Engineer: The target is an excisionase-family protein from Propionivibrio, annotated as containing a DNA-binding domain.

Target sequence: MNDHSCTTSEAADALGICVRTVQLWVEQGRLRAWKTPGGHRRILRSSVDEQLRAREEACGAPAESFGVLIVEDDEVLRQMLVSKLKGISPKIELRVAGNGVEGLIKFGERPPQVLITDLIMPGLDGFHMLNTLVSSTQNRPLQIIAVTGLDDEEIVRNGGVPEGVVVFHKPIQASLLVSLVRAYYDGWHVRRVPPG

Starting design, an 89-residue minibinder: SRLERLRRLNKEERKYYRKLKREWERRGYNIERDSTRYDLYVEVYENIIKKGGKEAKEARKILEMLKSLSPKKRRYVARGLKVYLQGFQ

Here is the predicted structure of the unmutated complex.
Amino acid sequence: MNDHSCTTSEAADALGICVRTVQLWVEQGRLRAWKTPGGHRRILRSSVDEQLRAREEACGAPAESFGVLIVEDDEVLRQMLVSKLKGISPKIELRVAGNGVEGLIKFGERPPQVLITDLIMPGLDGFHMLNTLVSSTQNRPLQIIAVTGLDDEEIVRNGGVPEGVVVFHKPIQASLLVSLVRAYYDGWHVRRVPPG
Amino acid sequence: SRLERLRRLNKEERKYYRKLKREWERRGYNIERDSTRYDLYVEVYENIIKKGGKEAKEARKILEMLKSLSPKKRRYVARGLKVYLQGFQ
């Protein structure tokens, strides 16, 4: 019968991360674990394997595609963006989310190359969602585009957006947004746009 | 306006989170655990819906999604919840 658990050190070696990160991932629920009577943690091996498989899918193994995730609760705007972005290439994988919870789920299942998100939406708001997403160097999108009804003063009052996030204020010039996404698709690379 | 409605929902989230977090900690729950924090967030939405008001319809949509998620999908959300709910302190 196969061993169903491993130590934190073994998980760290398998995942290519340090033990502190393994412990953080257990606390975050990315790895399933329990404590032995001696106080040591045992990691469920299937949860390590899940992370390895997810990393392979995210890191551009043979099945990698150019993914765009749109997180926008306004159905009309969301459909308009889908329609215009479909015109770039049939090879672009477009996914949508109507709220921050759905956005985080779809991001976790398949991190996109481009994330287009509102800063204010039902459930988890975009400011906190973005801070969560950019703290992960392994899953950070090549580009993040915020599309928001907030003005610059409101954005500052909310703590701003992380460096490298491009902000489009509503009502947006869709052609400019599409041109930006097309540029990223054509190069399949990240070009960091300076703030401001 | 939409922005004002969303700000009101966030205000209700913050109110119930503070109340429930204190109660759960008193009962011995470790809210730093992702699964516990997830369940606390679910109960926050249950309270917003129970109160009624203008936010209940939108809150119900979020709650239905939260309760339908598989364990794997819940883990993706739980990471975001840690940062998000820390802003409610």
């Amino acid at each position: 019968m196969n061993d169903h658990s491993c130590t934190t050190s073994e998980a760290a070696d398998a995942l290519g991360i340090c033990v502190r990160t393994v412990q953080l991932w257990v606390e975050q629920g990315r790895l399933r674990a329990w404590k032995t009577p001696g106080g040591h943690r045992r990691i469920l091996r299937s949860s390590v394997d899940e992370q390895l498989r997810a990393r392979e899918e995210a890191c551009g193994a043979p099945a990698e595609s150019f993914g765009v995730l749109i997180v926008e609760d306004d159905e009309v705007l969301r459909q308009m963006l889908v329609s215009k972005l479909k015109g770039i290439s049939p090879k672009i994988e477009l996914r949508v989310a109507g709220n921050g919870v759905e956005g985080l789920i779809k991001f976790g299942e398949r991190p996109p190359q481009v994330l287009i998100t509102d800063l204010i939406m039902p459930g988890l708001d975009g400011f906190h969602m973005l801070n969560t997403l950019v703290s992960s160097t392994q899953n950070r999108p090549l580009q993040i585009i915020a599309v928001t009804g907030l003005d610059d003063e409101e954005i500052v009052r909310n703590g701003g957006v992380p460096e490298g996030v491009v902000v489009f204020h509503k009502p947006i010039q869709a052609s400019l947004l599409v041109s930006l996404v097309r540029a990223y698709y054509d190069g399949w690379h990240v070009r960091r746009v300076p703030p401001g | 306006s939409r922005l004002e409605r969303l700000r009101r929902l966030n205000k209700e989230e913050r109110k119930y989170y503070r109340k429930l977090k204190r109660e759960w900690e008193r009962r011995g729950y470790n809210i730093e655990r992702d699964s516990t924090r997830y369940d606390l967030y679910v109960e926050v939405y249950e309270n917003i819906i129970k109160k009624g008001g203008k936010e209940a319809k939108e809150a119900r949509k979020i709650l239905e999604m939260l309760k339908s998620l598989s364990p794997k999908k819940r883990r993706y959300v739980a990471r975001g919840l840690k940062v998000y709910l820390q802003g409610f302190q």

Where does it sit?

Analyst: Its first, third and fourth helices face target helices around V101–E109, H128 and E154, plus the I120–D125 loop. All structures and outcomes here are computed, and nothing is measured.

Engineer: Each mutant is compared with the baseline, the best design so far. Binder loop residue L69 rests on target I105. Would L69Y hurt binding?

Analyst: Yes, it's predicted to hurt. Tyrosine adds target V101, but binder K73 leaves I105. The ring may crowd this spot.

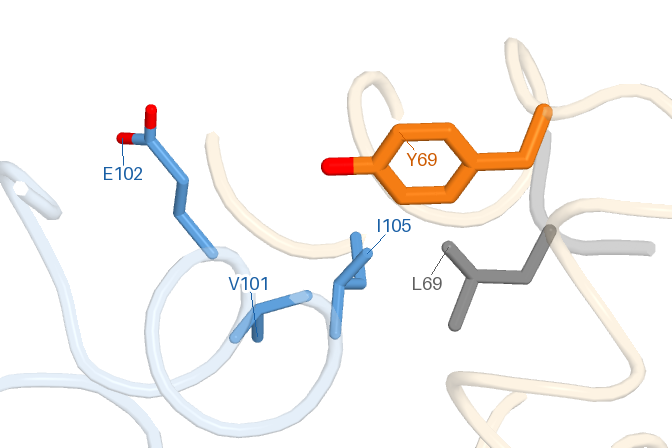
L69Y by target V101, E102 and I105, with the old side chain gray, the new one orange and target residues blue. Throughout, dashed lines are the polar contacts of just the one model drawn; only those that persist from model to model count as bonds in the text.

Engineer: Binder R7, in helix 1, forms a salt bridge with target E154, near the like-charged R157. Is binding preserved with R7M?

Analyst: No, predicted binding falls sharply, and no reliable pose emerges. Losing the charge may contribute, but there are no contacts to check.

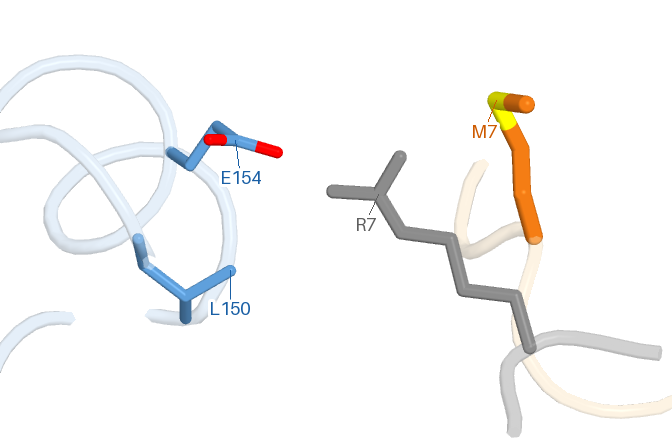
R7M overlaid on the earlier pose, by target L150 and E154.

Engineer: Binder R2, in helix 1, pairs with target D73 and D118 and hydrogen-bonds to I120's backbone. A78, in helix 4, has no lasting contact. Is binding impaired by R2Y+A78V?

Analyst: Yes, severely in the prediction, which finds no dependable placement. Tyrosine cannot replace those salt bridges, though A78V could also be responsible.

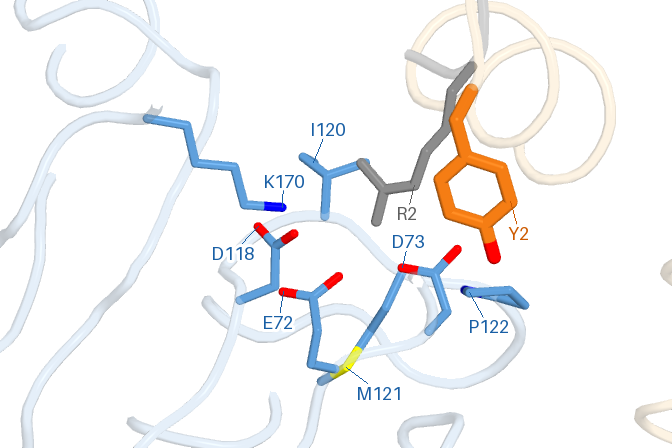
R2Y overlaid on the earlier pose, near target D73, D118 and I120.

Engineer: Back to the binder leucine on target I105. Would L69F hurt?

Analyst: Yes, weaker binding is expected. Again the ring reaches target V101 while binder K73 loses I105. That implicates ring bulk more than tyrosine's hydroxyl.

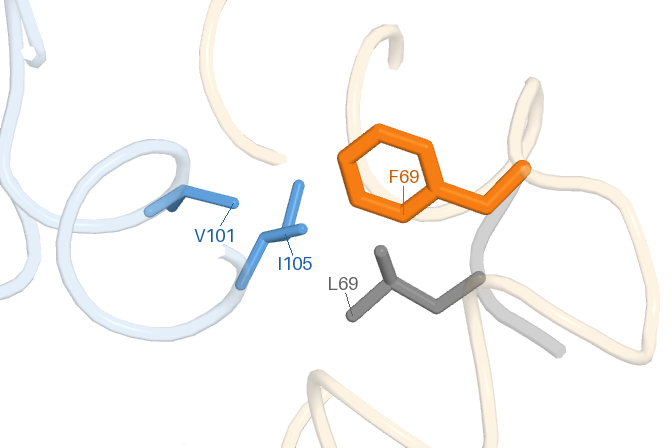
L69F beside target V101 and I105.

Engineer: Binder L81, in helix 4, makes no consistent target contact. Does L81W preserve binding?

Analyst: No, modelled binding is reduced. Tryptophan reaches target V101, L104 and L124, but the pose shifts. Binder L6 loses I120, E58 loses P122, and R7 trades E154 for D125 and N158. The large ring probably displaces the binder.

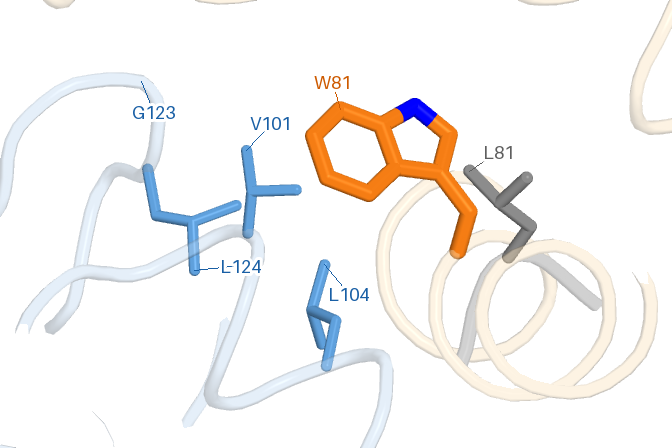
L81W near target V101, L104 and L124, with the old binder overlaid on the new pose.

Engineer: In binder helix 4, K72 has no stable contact, while Y84 lies against target L124, D125 and H128. Does K72W+Y84H impair binding?

Analyst: Yes, the predicted loss is large, with no trustworthy pose. Smaller, more polar histidine may cover that patch poorly, but the edits can't be separated.

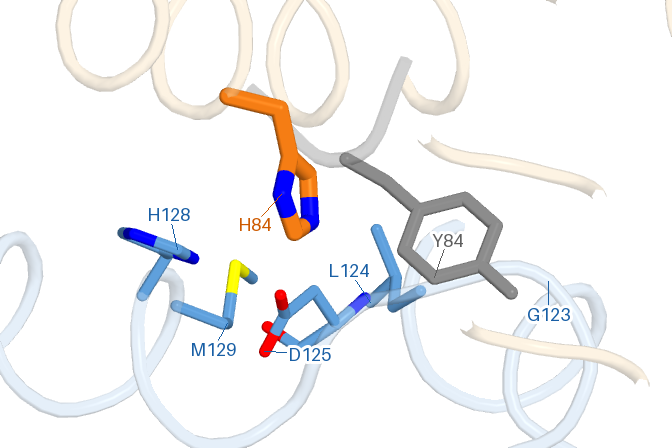
Y84H by target L124, D125 and H128.

Engineer: Binder Y41, in helix 2, only grazes target G123 and L124. Would Y41I hurt?

Analyst: No, it should help, and it becomes the baseline. Isoleucine just brushes target L104. Binder N10 and E13 gain hydrogen bonds to the backbone of M121 and G123 respectively, though L6 loses M121 and K73 loses I105. Removing the ring may let helix 1 settle against the loop.

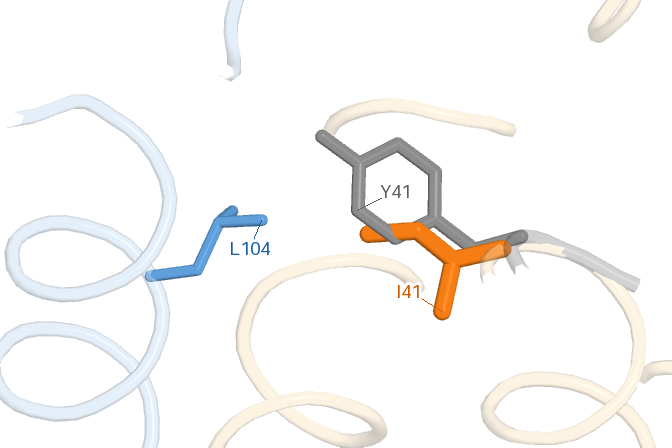
Y41I near target L104, with the old binder overlaid on the new pose.

Engineer: Binder N10, in helix 1, has that bond to target M121 and touches D125. Is binding preserved with N10Y?

Analyst: Preserved and improved, by prediction, so it's carried forward. Tyrosine lies along target G123–D125 and hydrogen-bonds to the backbone of M121, G123 and L124. Broader coverage of the loop likely helps. Binder E13 leaves G123, and R7 swaps E154 for N158, so that salt bridge looks dispensable here.

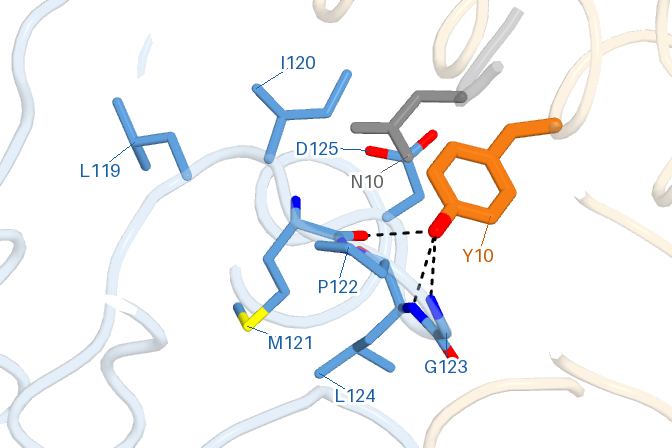
N10Y along target residues L119–D125.

Engineer: Binder L3, in helix 1, contacts target I120 and L150. Is binding impaired by L3V?

Analyst: No, it's predicted to hold, and the baseline stays. The shorter valine keeps only L150, suggesting that reaching I120 from here matters little.

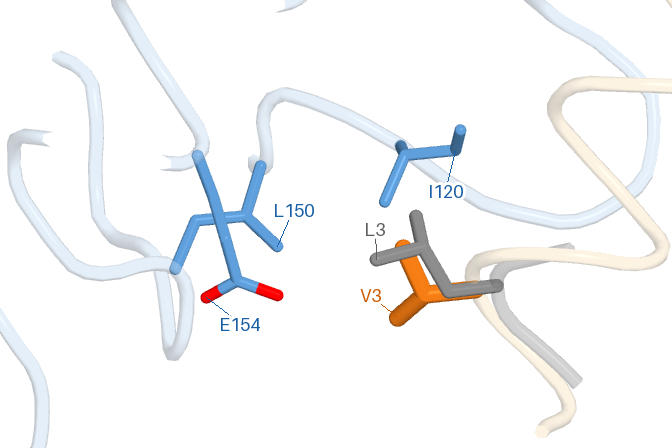
L3V near target I120, L150 and E154.

Engineer: Binder M65, in helix 3, touches target V101, and V77, in helix 4, touches L104 and I105. Would M65Q+V77F hurt?

Analyst: No, it's expected to help, and both edits join the baseline. Glutamine keeps target V101 and hydrogen-bonds to N99, while phenylalanine spans V101, L104 and I105. Some contacts with G123 and L104 disappear elsewhere. The polar bond, fuller hydrophobic packing or both could explain the gain.

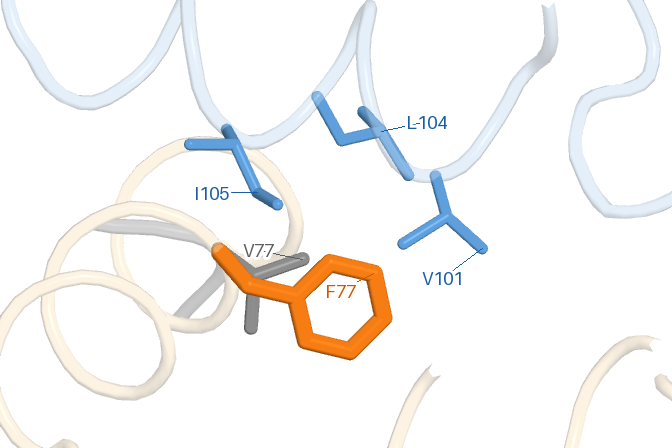
V77F against target V101, L104 and I105.

Engineer: Binder F88, late in helix 4, leans on target H128. Does F88Y preserve binding?

Analyst: Yes, essentially, in the model, so the baseline stands. Tyrosine keeps H128. Elsewhere, contacts with target G123 return and binder R14's salt bridge to D125 goes. The hydroxyl apparently adds little.

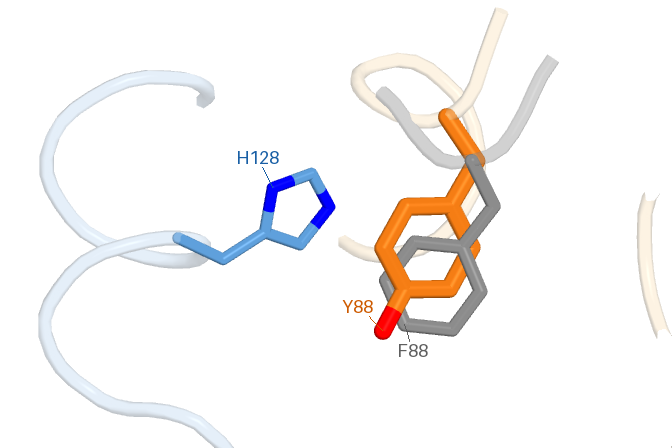
F88Y beside target H128.

Engineer: Does F88L, at that same H128 contact, impair binding?

Analyst: No, computed binding is preserved, without a gain to keep. Leucine also meets target H128, so a ring seems unnecessary.

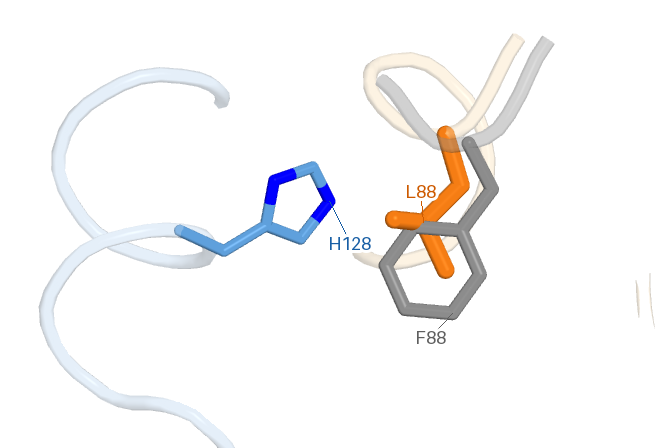
F88L beside target H128.

Engineer: Binder L6, in helix 1, nestles against target I120, M121 and P122. Would L6F hurt?

Analyst: No, likely no real effect, and leucine stays. Phenylalanine touches the same residues, so its extra bulk seems tolerated but unrewarded.

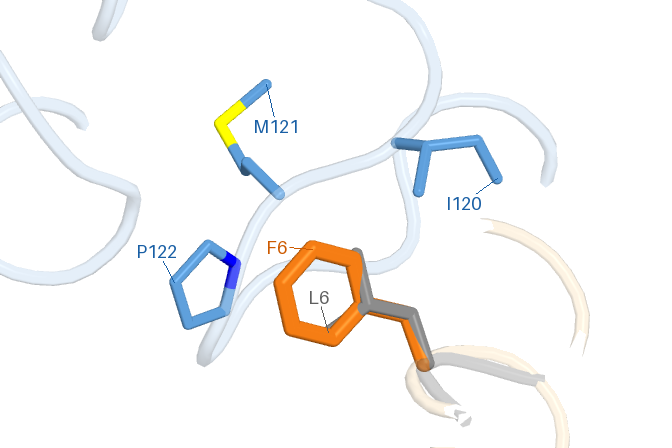
L6F by target I120, M121 and P122, with the old binder overlaid on the new pose.

Engineer: Binder Y10 now covers target M121, L124 and D125, hydrogen-bonding to the M121 and L124 backbone. Is binding preserved with Y10F?

Analyst: Yes, it's predicted to be about equal, and tyrosine remains. Phenylalanine loses those bonds but packs against I120, L124 and D125. The ring probably matters more than the hydroxyl.

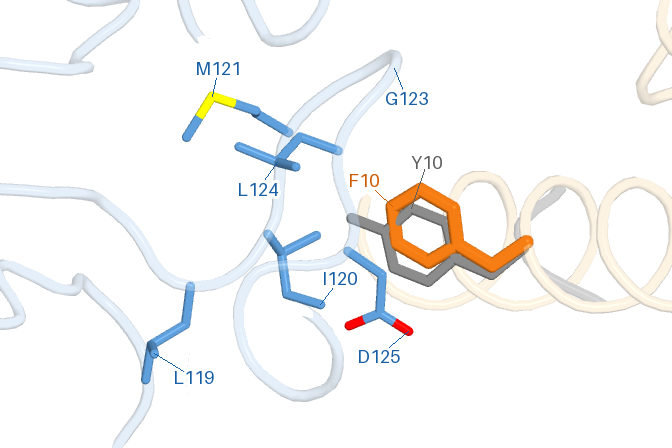
Y10F by target I120, M121, L124 and D125.

Engineer: Binder L3 currently touches target I120, L150 and E154. Is binding impaired by L3Q?

Analyst: No, it should be preserved, leaving the baseline unchanged. Like valine, glutamine retains only L150, so this position appears forgiving even of polarity.

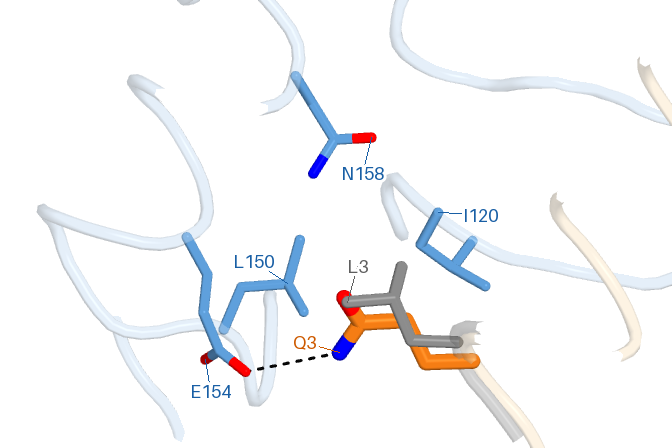
L3Q near target I120, L150, E154 and N158.

Engineer: Binder I62, in helix 3, sits on target P122. Would I62V hurt?

Analyst: No, little change is predicted, so it isn't adopted. Valine keeps P122 and adds G123. A smaller branched side chain seems sufficient.

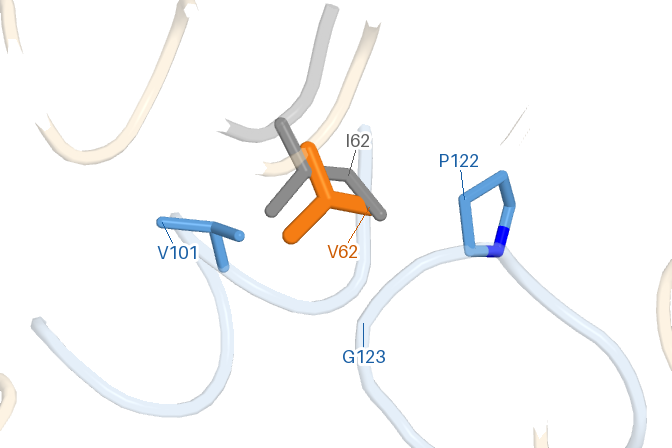
I62V near target V101, P122 and G123.

Engineer: Which design is best overall?

Analyst: The one carrying N10Y+Y41I+M65Q+V77F. It's predicted to bind far better than the start, with a confidently modelled interface.

Final design: SRLERLRRLYKEERKYYRKLKREWERRGYNIERDSTRYDLIVEVYENIIKKGGKEAKEARKILEQLKSLSPKKRRYFARGLKVYLQGFQ

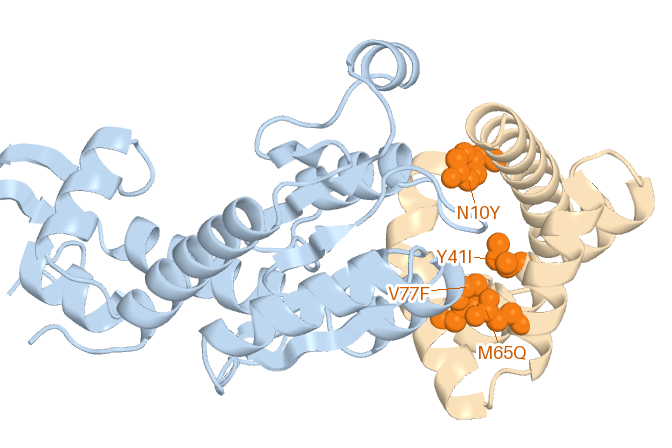
The final complex, with target pale blue, binder pale orange and side chains that differ from the start as orange spheres.

Engineer: What does this target want from a binder?

Analyst: The predictions favor covering two neighboring surfaces. On the target's I120–D125 loop, they favor an aromatic ring at binder position 10, supported by hydrophobic side chains at 6 and 62, with isoleucine over tyrosine at 41. Around target V101, L104 and I105, they favor leucine at binder 69, and F77 together with Q65, which bonds to target N99.

They also favor keeping binder R7, though its role is unclear. R2 by target D73 and Y84 by L124–H128 look worth keeping too, although each is changed only in a double mutant. Binder positions 3 and 88 seem flexible. Avoid aromatic rings at 69 and tryptophan at 81, which add contacts yet weaken predicted binding.